Client: The target is the bacterial ribosome assembly RNA-binding protein YhbY: MLTTKQTVKLRSMAMNLKDIFQVGKEGLSHNIIKGIRDAIEAHELVKISVLKTVETPIKEIALDIASQTNSQLVQIIGRNIVLYRASKKRIIKF

The starting nanobody, numbered sequentially along its chain, is: QVQLQESGGGLVQAGGSLRLSCAASGSISSPDSRGWYRQAPGKQREFVAISFKKSIYYAGSVKGRFTISRDNAKNTVYLQMNSLEPEDTAVYYCNVRKGVKQYWGQGTQVTVSA

Folding the sequences together gives this model.
């Protein structure tokens, strides 16, 4: 569980990240979930965008992705979703 | 400071092939990912291909036609683009990420004529 200070730090770091994947009309396929999971393992902090053509509410998609990738939802900014999970490499230090 | 240099773009007829290269200058020890993105005029930048240490992912629109690869000795990542279509016309950008740091190239133009 992230503390408030940890969350603030992660949000600051995420401001300059570009989204690594785009979720479209096909939704959360097995392939994109696996890709997001690998990205989180490699980077710990990632940004995902959800295309405007997707009608599912952004918060519902964000919680679904976080659940399927075993990650924490750090922030939703418009149609961008920021996810975090610590790895054994401890890339991000608090 | 790391600089990425893309090359291999150009004009090609539909059905043709191009091979993009992205060479990194400077020191990035063991990048976590290497990837290709593209941006067509008037559209947002989109994902094309990304290589993690043990896995590779492609956008659905290019899967089966494009192949990402790398030569670690030359610190270079490649994108082999086959069966090109006019819809592949875009500026292609190389991306390398280590930890929270991202590095982007300046882009190379690919134009596919009918």
């Amino acid at each position: 569980m992230l503390t408030t200070k940890q969350t603030v730090k992660l949000r600051s770091m995420a401001m300059n990240l570009k989204d690594i994947f785009q979720v479209g009309k096909e939704g959360l396929s097995h392939n994109i979930i696996k890709g997001i999971r690998d990205a989180i393992e490699a980077h710990e902090l990632v940004k995902i965008s959800v295309l405007k053509t997707v009608e599912t509410p952004i918060k519902e998609i964000a919680l679904d992705i976080a659940s399927q990738t075993n990650s924490q939802l750090v922030q939703i900014i418009g149609r961008n979703i920021v996810l975090y999970r610590a790895s054994k490499k401890r890339i991000i230090k608090f | 400071q790391v600089q990425l240099q893309e090359s291999g773009g150009g004009l090609v007829q539909a059905g043709g092939s191009l091979r993009l290269s992205c060479a990194a200058s400077g020191s990035i020890s063991s990048p976590d990912s290497r990837g290709w993105y593209r941006q067509a005029p008037g559209k947002q930048r989109e994902f094309v291909a990304i290589s993690f240490k043990k896995s590779i992912y492609y956008a659905g629109s290019v899967k089966g036609r494009f192949t990402i690869s790398r030569d670690n000795a030359k610190n270079t990542v490649y994108l082999q683009m086959n069966s090109l279509e006019p819809e592949d016309t875009a500026v292609y950008y190389c991306n390398v990420r280590k930890g929270v740091k991202q590095y982007w190239g300046q882009g190379t133009q690919v134009t596919v004529s009918a």

Consultant: Every structure and outcome here is a computed prediction, judged at the interface, and none is measured.

Client: The first step is F52S in the nanobody's CDR2, where F52 rests against the target's I20, D38, A39 and A42. What happens?

Consultant: It is a far poorer predicted binder, with no reliable docked arrangement. Serine is probably too small and polar to cover that largely nonpolar patch.

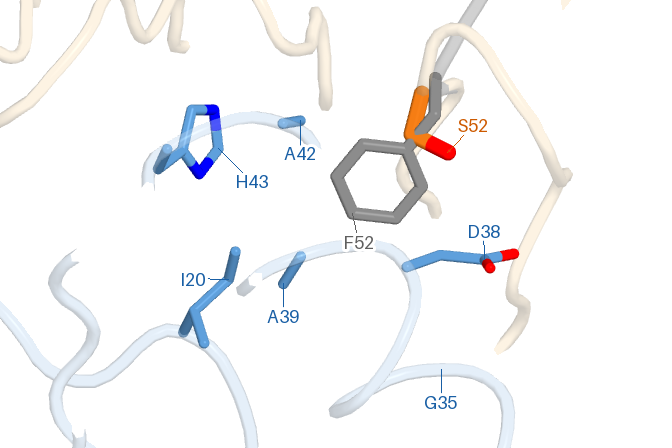
F52S overlaid on the template's pose near target I20, D38, A39 and A42, with the old side chain gray, the new one orange and target residues blue. In every panel, a dashed line is a polar contact in that particular model; the description keeps to bonds found in a majority of the models.

Client: Also in CDR2, S55 hydrogen bonds to the target's D38. What about S55W?

Consultant: That ranks far worse, and the complex cannot be placed with confidence. Tryptophan likely trades a compact polar partner for the acid for an awkwardly large ring.

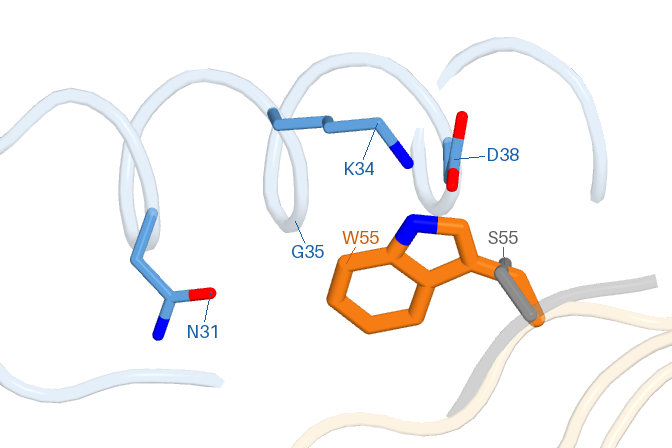
S55W overlaid on the template's pose, near target K34 and D38.

Client: In CDR3, R97 lies against the target's H43 and hydrogen bonds to the backbone of its L45. How does R97P fare?

Consultant: It is expected to be a much weaker binder, and no convincing pose emerges. Proline restricts the backbone and lacks an amide hydrogen, so it may distort the loop.

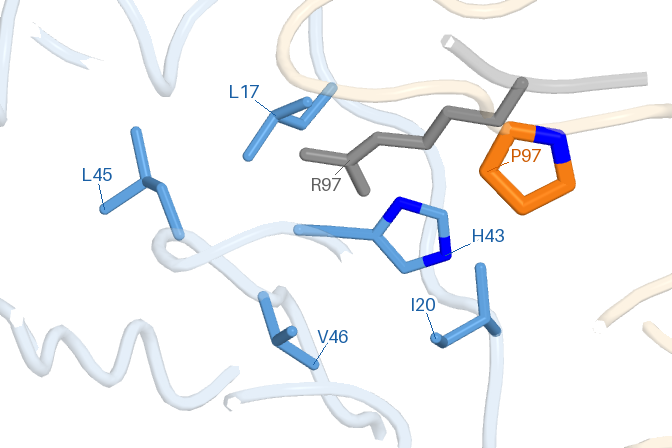
R97P beside target H43 and L45.

Client: Next is D32E/S55F/Y57F/G99N. What do the original residues touch?

Consultant: D32 in CDR1 contacts target H43 and forms a salt bridge with K89. S55 bonds to D38, while Y57 in CDR2 lies along the target's K34, G35 and D38, hydrogen bonding to K34 and D38. G99 in CDR3 only grazes target H43 and I91. The variant ranks far worse and has no dependable pose. Removing both hydroxyls that face D38 may hurt, but no single substitution can be blamed.

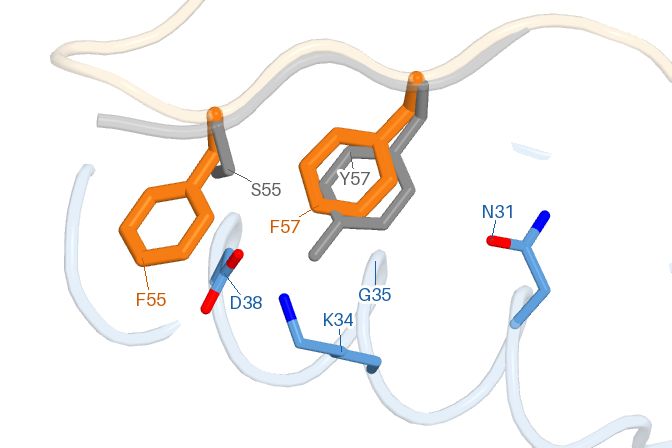
Y57F and S55F overlaid on the template's pose, near target K34, G35 and D38.

Client: Would S55Y do anything different with serine's bond to target D38?

Consultant: It too is a much poorer predicted binder, with an uncertain pose. Tyrosine keeps a hydroxyl but holds it much farther out. Aromatic rings seem to suit this position badly.

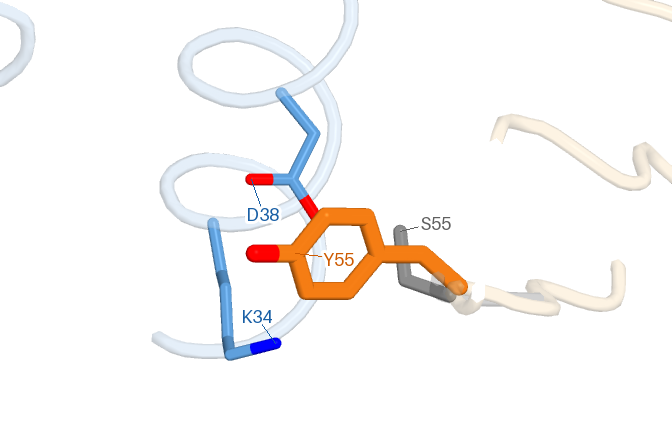
S55Y overlaid on the template's pose, near target K34 and D38.

Client: And R97Q, replacing the arginine that meets target H43 and the L45 backbone?

Consultant: This is expected to be a much stronger binder, and it becomes the template. Q97 still touches H43, though the L45 bond goes. The nanobody's G99 gains a backbone hydrogen bond to H43, and its framework Q44 reaches target L51 and the backbone of K52, while its I50 leaves target I20. A shorter, neutral side chain may let the nanobody settle more comfortably.

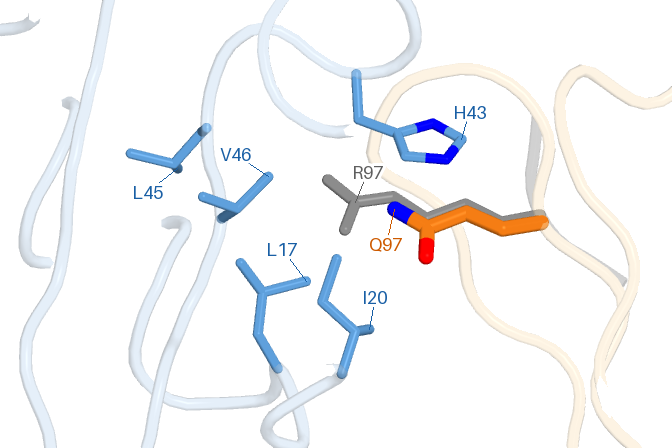
R97Q among target L17, I20, H43 and L45.

Client: In this template, F52 covers target D38, A39 and A42. What does F52L do?

Consultant: It ranks far worse. Leucine keeps D38 and A39 but misses A42. The nanobody gains contacts with target F21 and Q22, yet its Q44 loses both of its own. Perhaps the ring helps set the docking angle in this template.

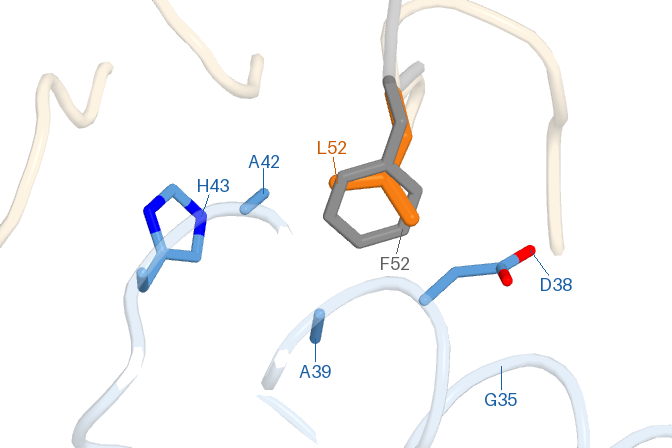
F52L facing target D38, A39 and A42.

Client: What if F52W puts a larger ring on those same three target residues?

Consultant: The result is a far poorer predicted binder with no trustworthy pose. The space against the target's helix probably cannot take an indole.

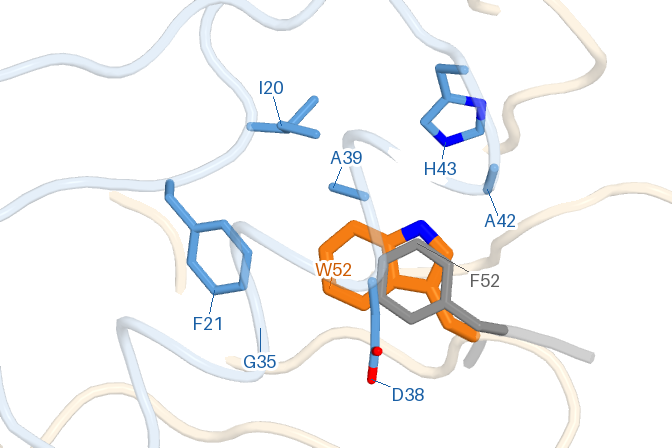
F52W near target I20, F21, D38, A39 and A42.

Client: Now P31S/F52V/K53R/S55K. P31 in CDR1 and K53 in CDR2 have no steady contacts, F52 covers the same patch, and S55 bonds to target D38.

Consultant: The combination ranks better and is the new template. R53 lies against target D38, E41 and A42, and both R53 and K55 form salt bridges with D38. V52 touches only D38, and S31 just brushes target K89. The nanobody's S33 now rests on H43, although its Q44 and Y57 each lose a hydrogen bond to the target's backbone. Positive charge around the acid is a plausible reason, with valine perhaps making room for arginine, but no substitution is isolated.

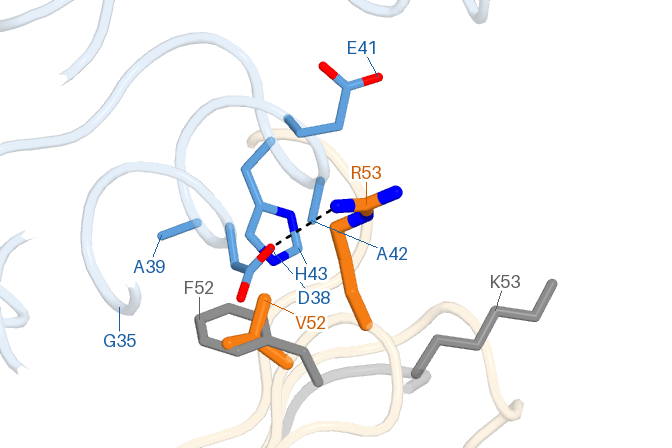
F52V and K53R beside target D38, E41 and A42.

Client: How about S33E/K55R/Y58L/G99S? S33 in CDR1 and the G99 backbone bond to target H43, K55 pairs with D38, and Y58 in CDR2 hardly reaches target N31.

Consultant: That is expected to be a much weaker binder, and its placement is unresolved. Enlarging both small residues at H43 may crowd it, and glutamate adds negative charge near an acidic stretch of the target. The individual effects cannot be separated.

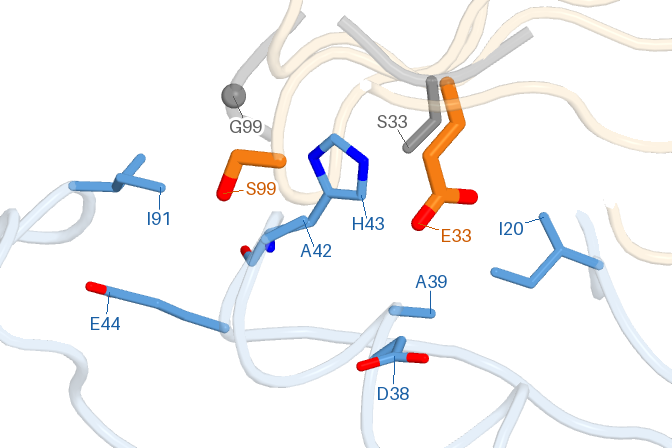
S33E and G99S overlaid on the template's pose, near target A42, H43 and E44.

Client: V52 touches only target D38. What comes of V52L?

Consultant: It is a poorer predicted binder. Leucine adds target A39, but R53 loses its packing and salt bridge with D38 and sits near the target's like-charged K89. S33 also packs less against H43. The extra bulk appears to displace a more useful neighbor.

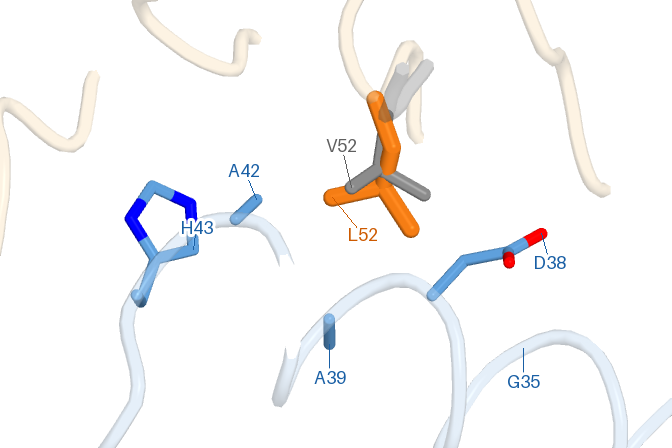
V52L near target D38, A39 and A42.

Client: Y57 lies along target K34, G35 and D38 and hydrogen bonds to D38. What is the prediction for Y57H?

Consultant: It ranks much worse. Histidine keeps the hydrogen bond and the K34 and G35 contacts but no longer packs against D38. R53 also loses its hold on D38 and E41. Tyrosine's larger ring seems to support the whole arrangement around the acid.

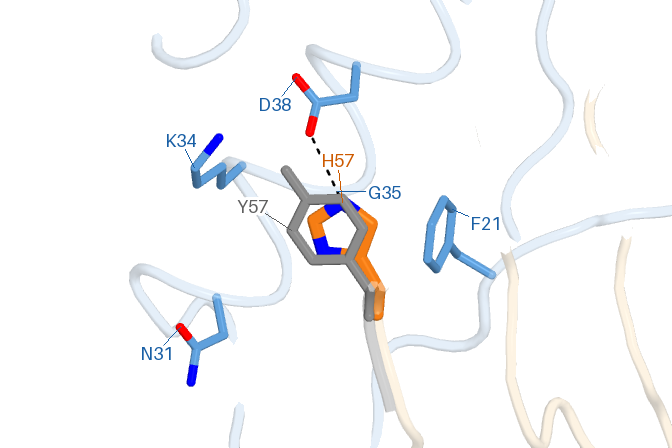
Y57H along target K34, G35 and D38.

Client: Then comes I50T/R53N/Y57W/Y58N, all in CDR2. I50 rests on target F21, R53 on D38, E41 and A42, and Y57 on K34, G35 and D38, while Y58 skims N31.

Consultant: A far weaker binder is expected, with no credible pose. The set removes a salt bridging charge, makes the partner of F21 more polar and enlarges the ring at 57. Any of these could contribute.

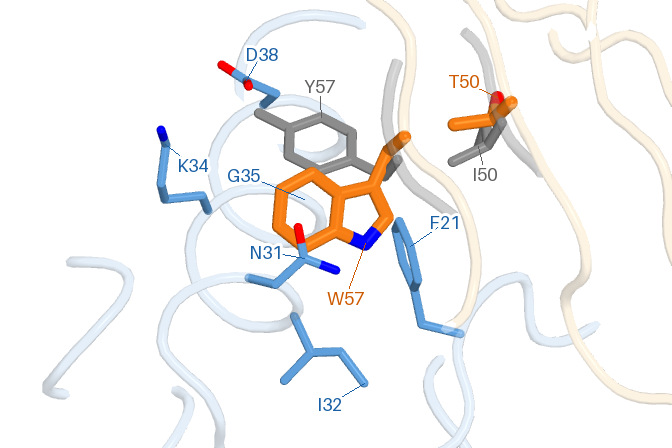
Y57W and I50T overlaid on the template's pose, near target F21, K34, G35 and D38.

Client: What about K55H/Q97R/G99A/V100H? K55 pairs with target D38, Q97 and G99 meet H43, and V100 in CDR3 touches target M13 and I92.

Consultant: It ranks far worse, and the docking is uncertain. Arginine at 97 already trails glutamine in the earlier comparison, and histidine is a poor stand-in for either a full positive charge or a nonpolar valine. How the damage divides among the substitutions is unknown.

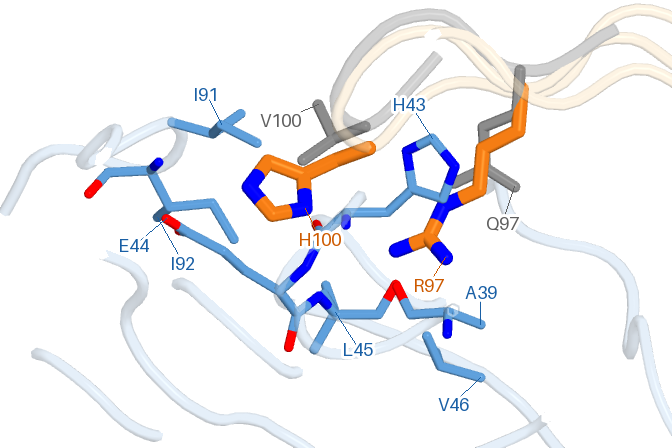
V100H and Q97R overlaid on the template's pose, near target H43, L45, I91 and I92.

Client: G99 bonds to target H43 through its backbone. How does G99I do alone?

Consultant: It is a much poorer predicted binder, lacking a stable pose. The loop may need glycine's flexibility, or there may be no room for a branched side chain. Either would fit the other variants that replace G99.

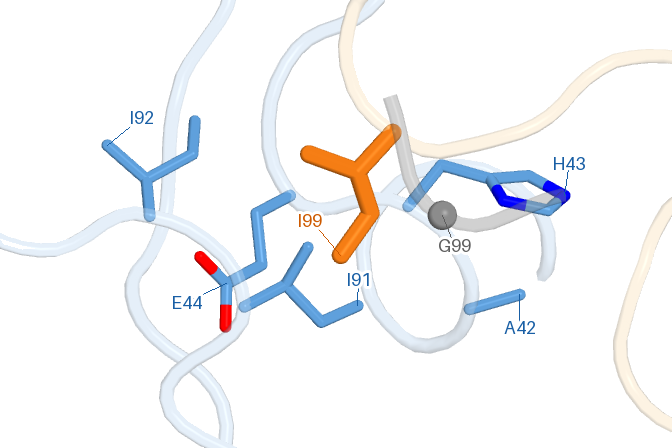
G99I overlaid on the template's pose, near target H43, I91 and I92.

Client: And V52I, adding one carbon to the valine that touches target D38?

Consultant: This is expected to be a weaker binder. Isoleucine also reaches target F21 and A39, but R53 stops packing against D38, though their salt bridge survives. As with leucine, the added contacts seem to come at the arginine's expense.

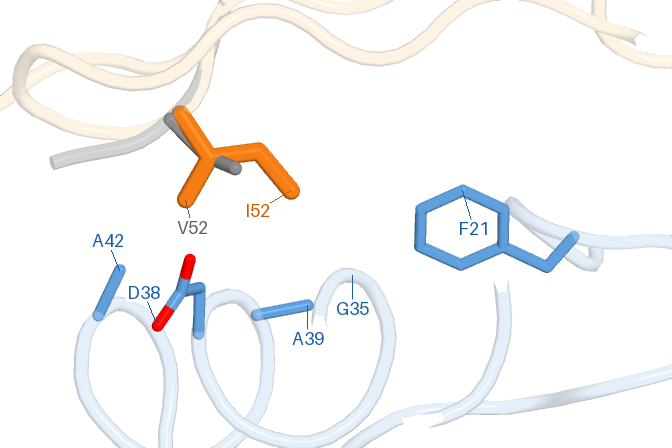
V52I near target F21, D38 and A39.

Client: Q97 rests against target H43. What does Q97Y do?

Consultant: It is a better predicted binder and becomes the template. Tyrosine keeps H43, adds target L17 and I20, and restores a hydrogen bond to the L45 backbone. Its ring probably fills a partly nonpolar hollow while its hydroxyl supplies the bond, all without arginine's charge.

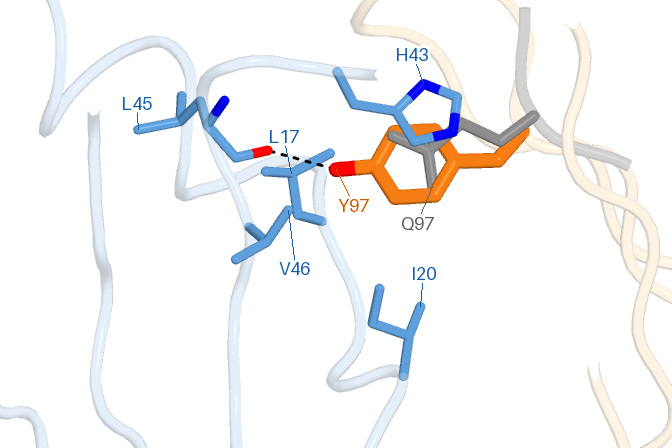
Q97Y among target L17, I20, H43 and L45.

Client: Which design is best overall?

Consultant: This one, carrying P31S/F52V/K53R/S55K/R97Y. It ranks far better than the start and has a confidently predicted interface. Its sequence is: QVQLQESGGGLVQAGGSLRLSCAASGSISSSDSRGWYRQAPGKQREFVAISVRKKIYYAGSVKGRFTISRDNAKNTVYLQMNSLEPEDTAVYYCNVYKGVKQYWGQGTQVTVSA

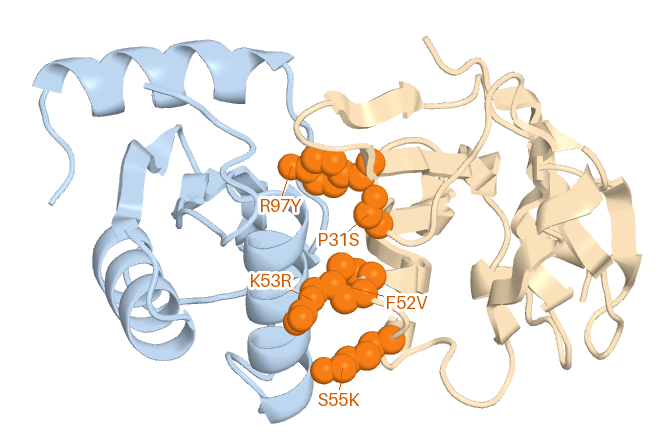
The final complex, with the target pale blue, the nanobody pale orange and the side chains that differ from the start as orange spheres.

Client: So what does this target want from a binder?

Consultant: The predictions favor surrounding target D38 with the positive charges of R53 and K55 and the ring and hydroxyl of Y57. Beside that arginine, position 52 does best as a compact valine. Around target H43, they favor a neutral residue at 97, with tyrosine the best tried, and glycine at 99. The small S33 also bonds there.

The modelled interface further rests on the nanobody's F47 and I50 against target F21, its V100 against M13 and I92, and its Y37, R45, Q102 and W104 along the target's loop from L17 to I20. None of these is varied alone, so their preferences remain open.

The predictions argue against aromatic rings at 55, proline or arginine at 97, histidine at 57 and bulk at 99. At 52, they disfavor serine, tryptophan and leucine, and also isoleucine, since extra contacts there appear not to repay disturbing the network around D38.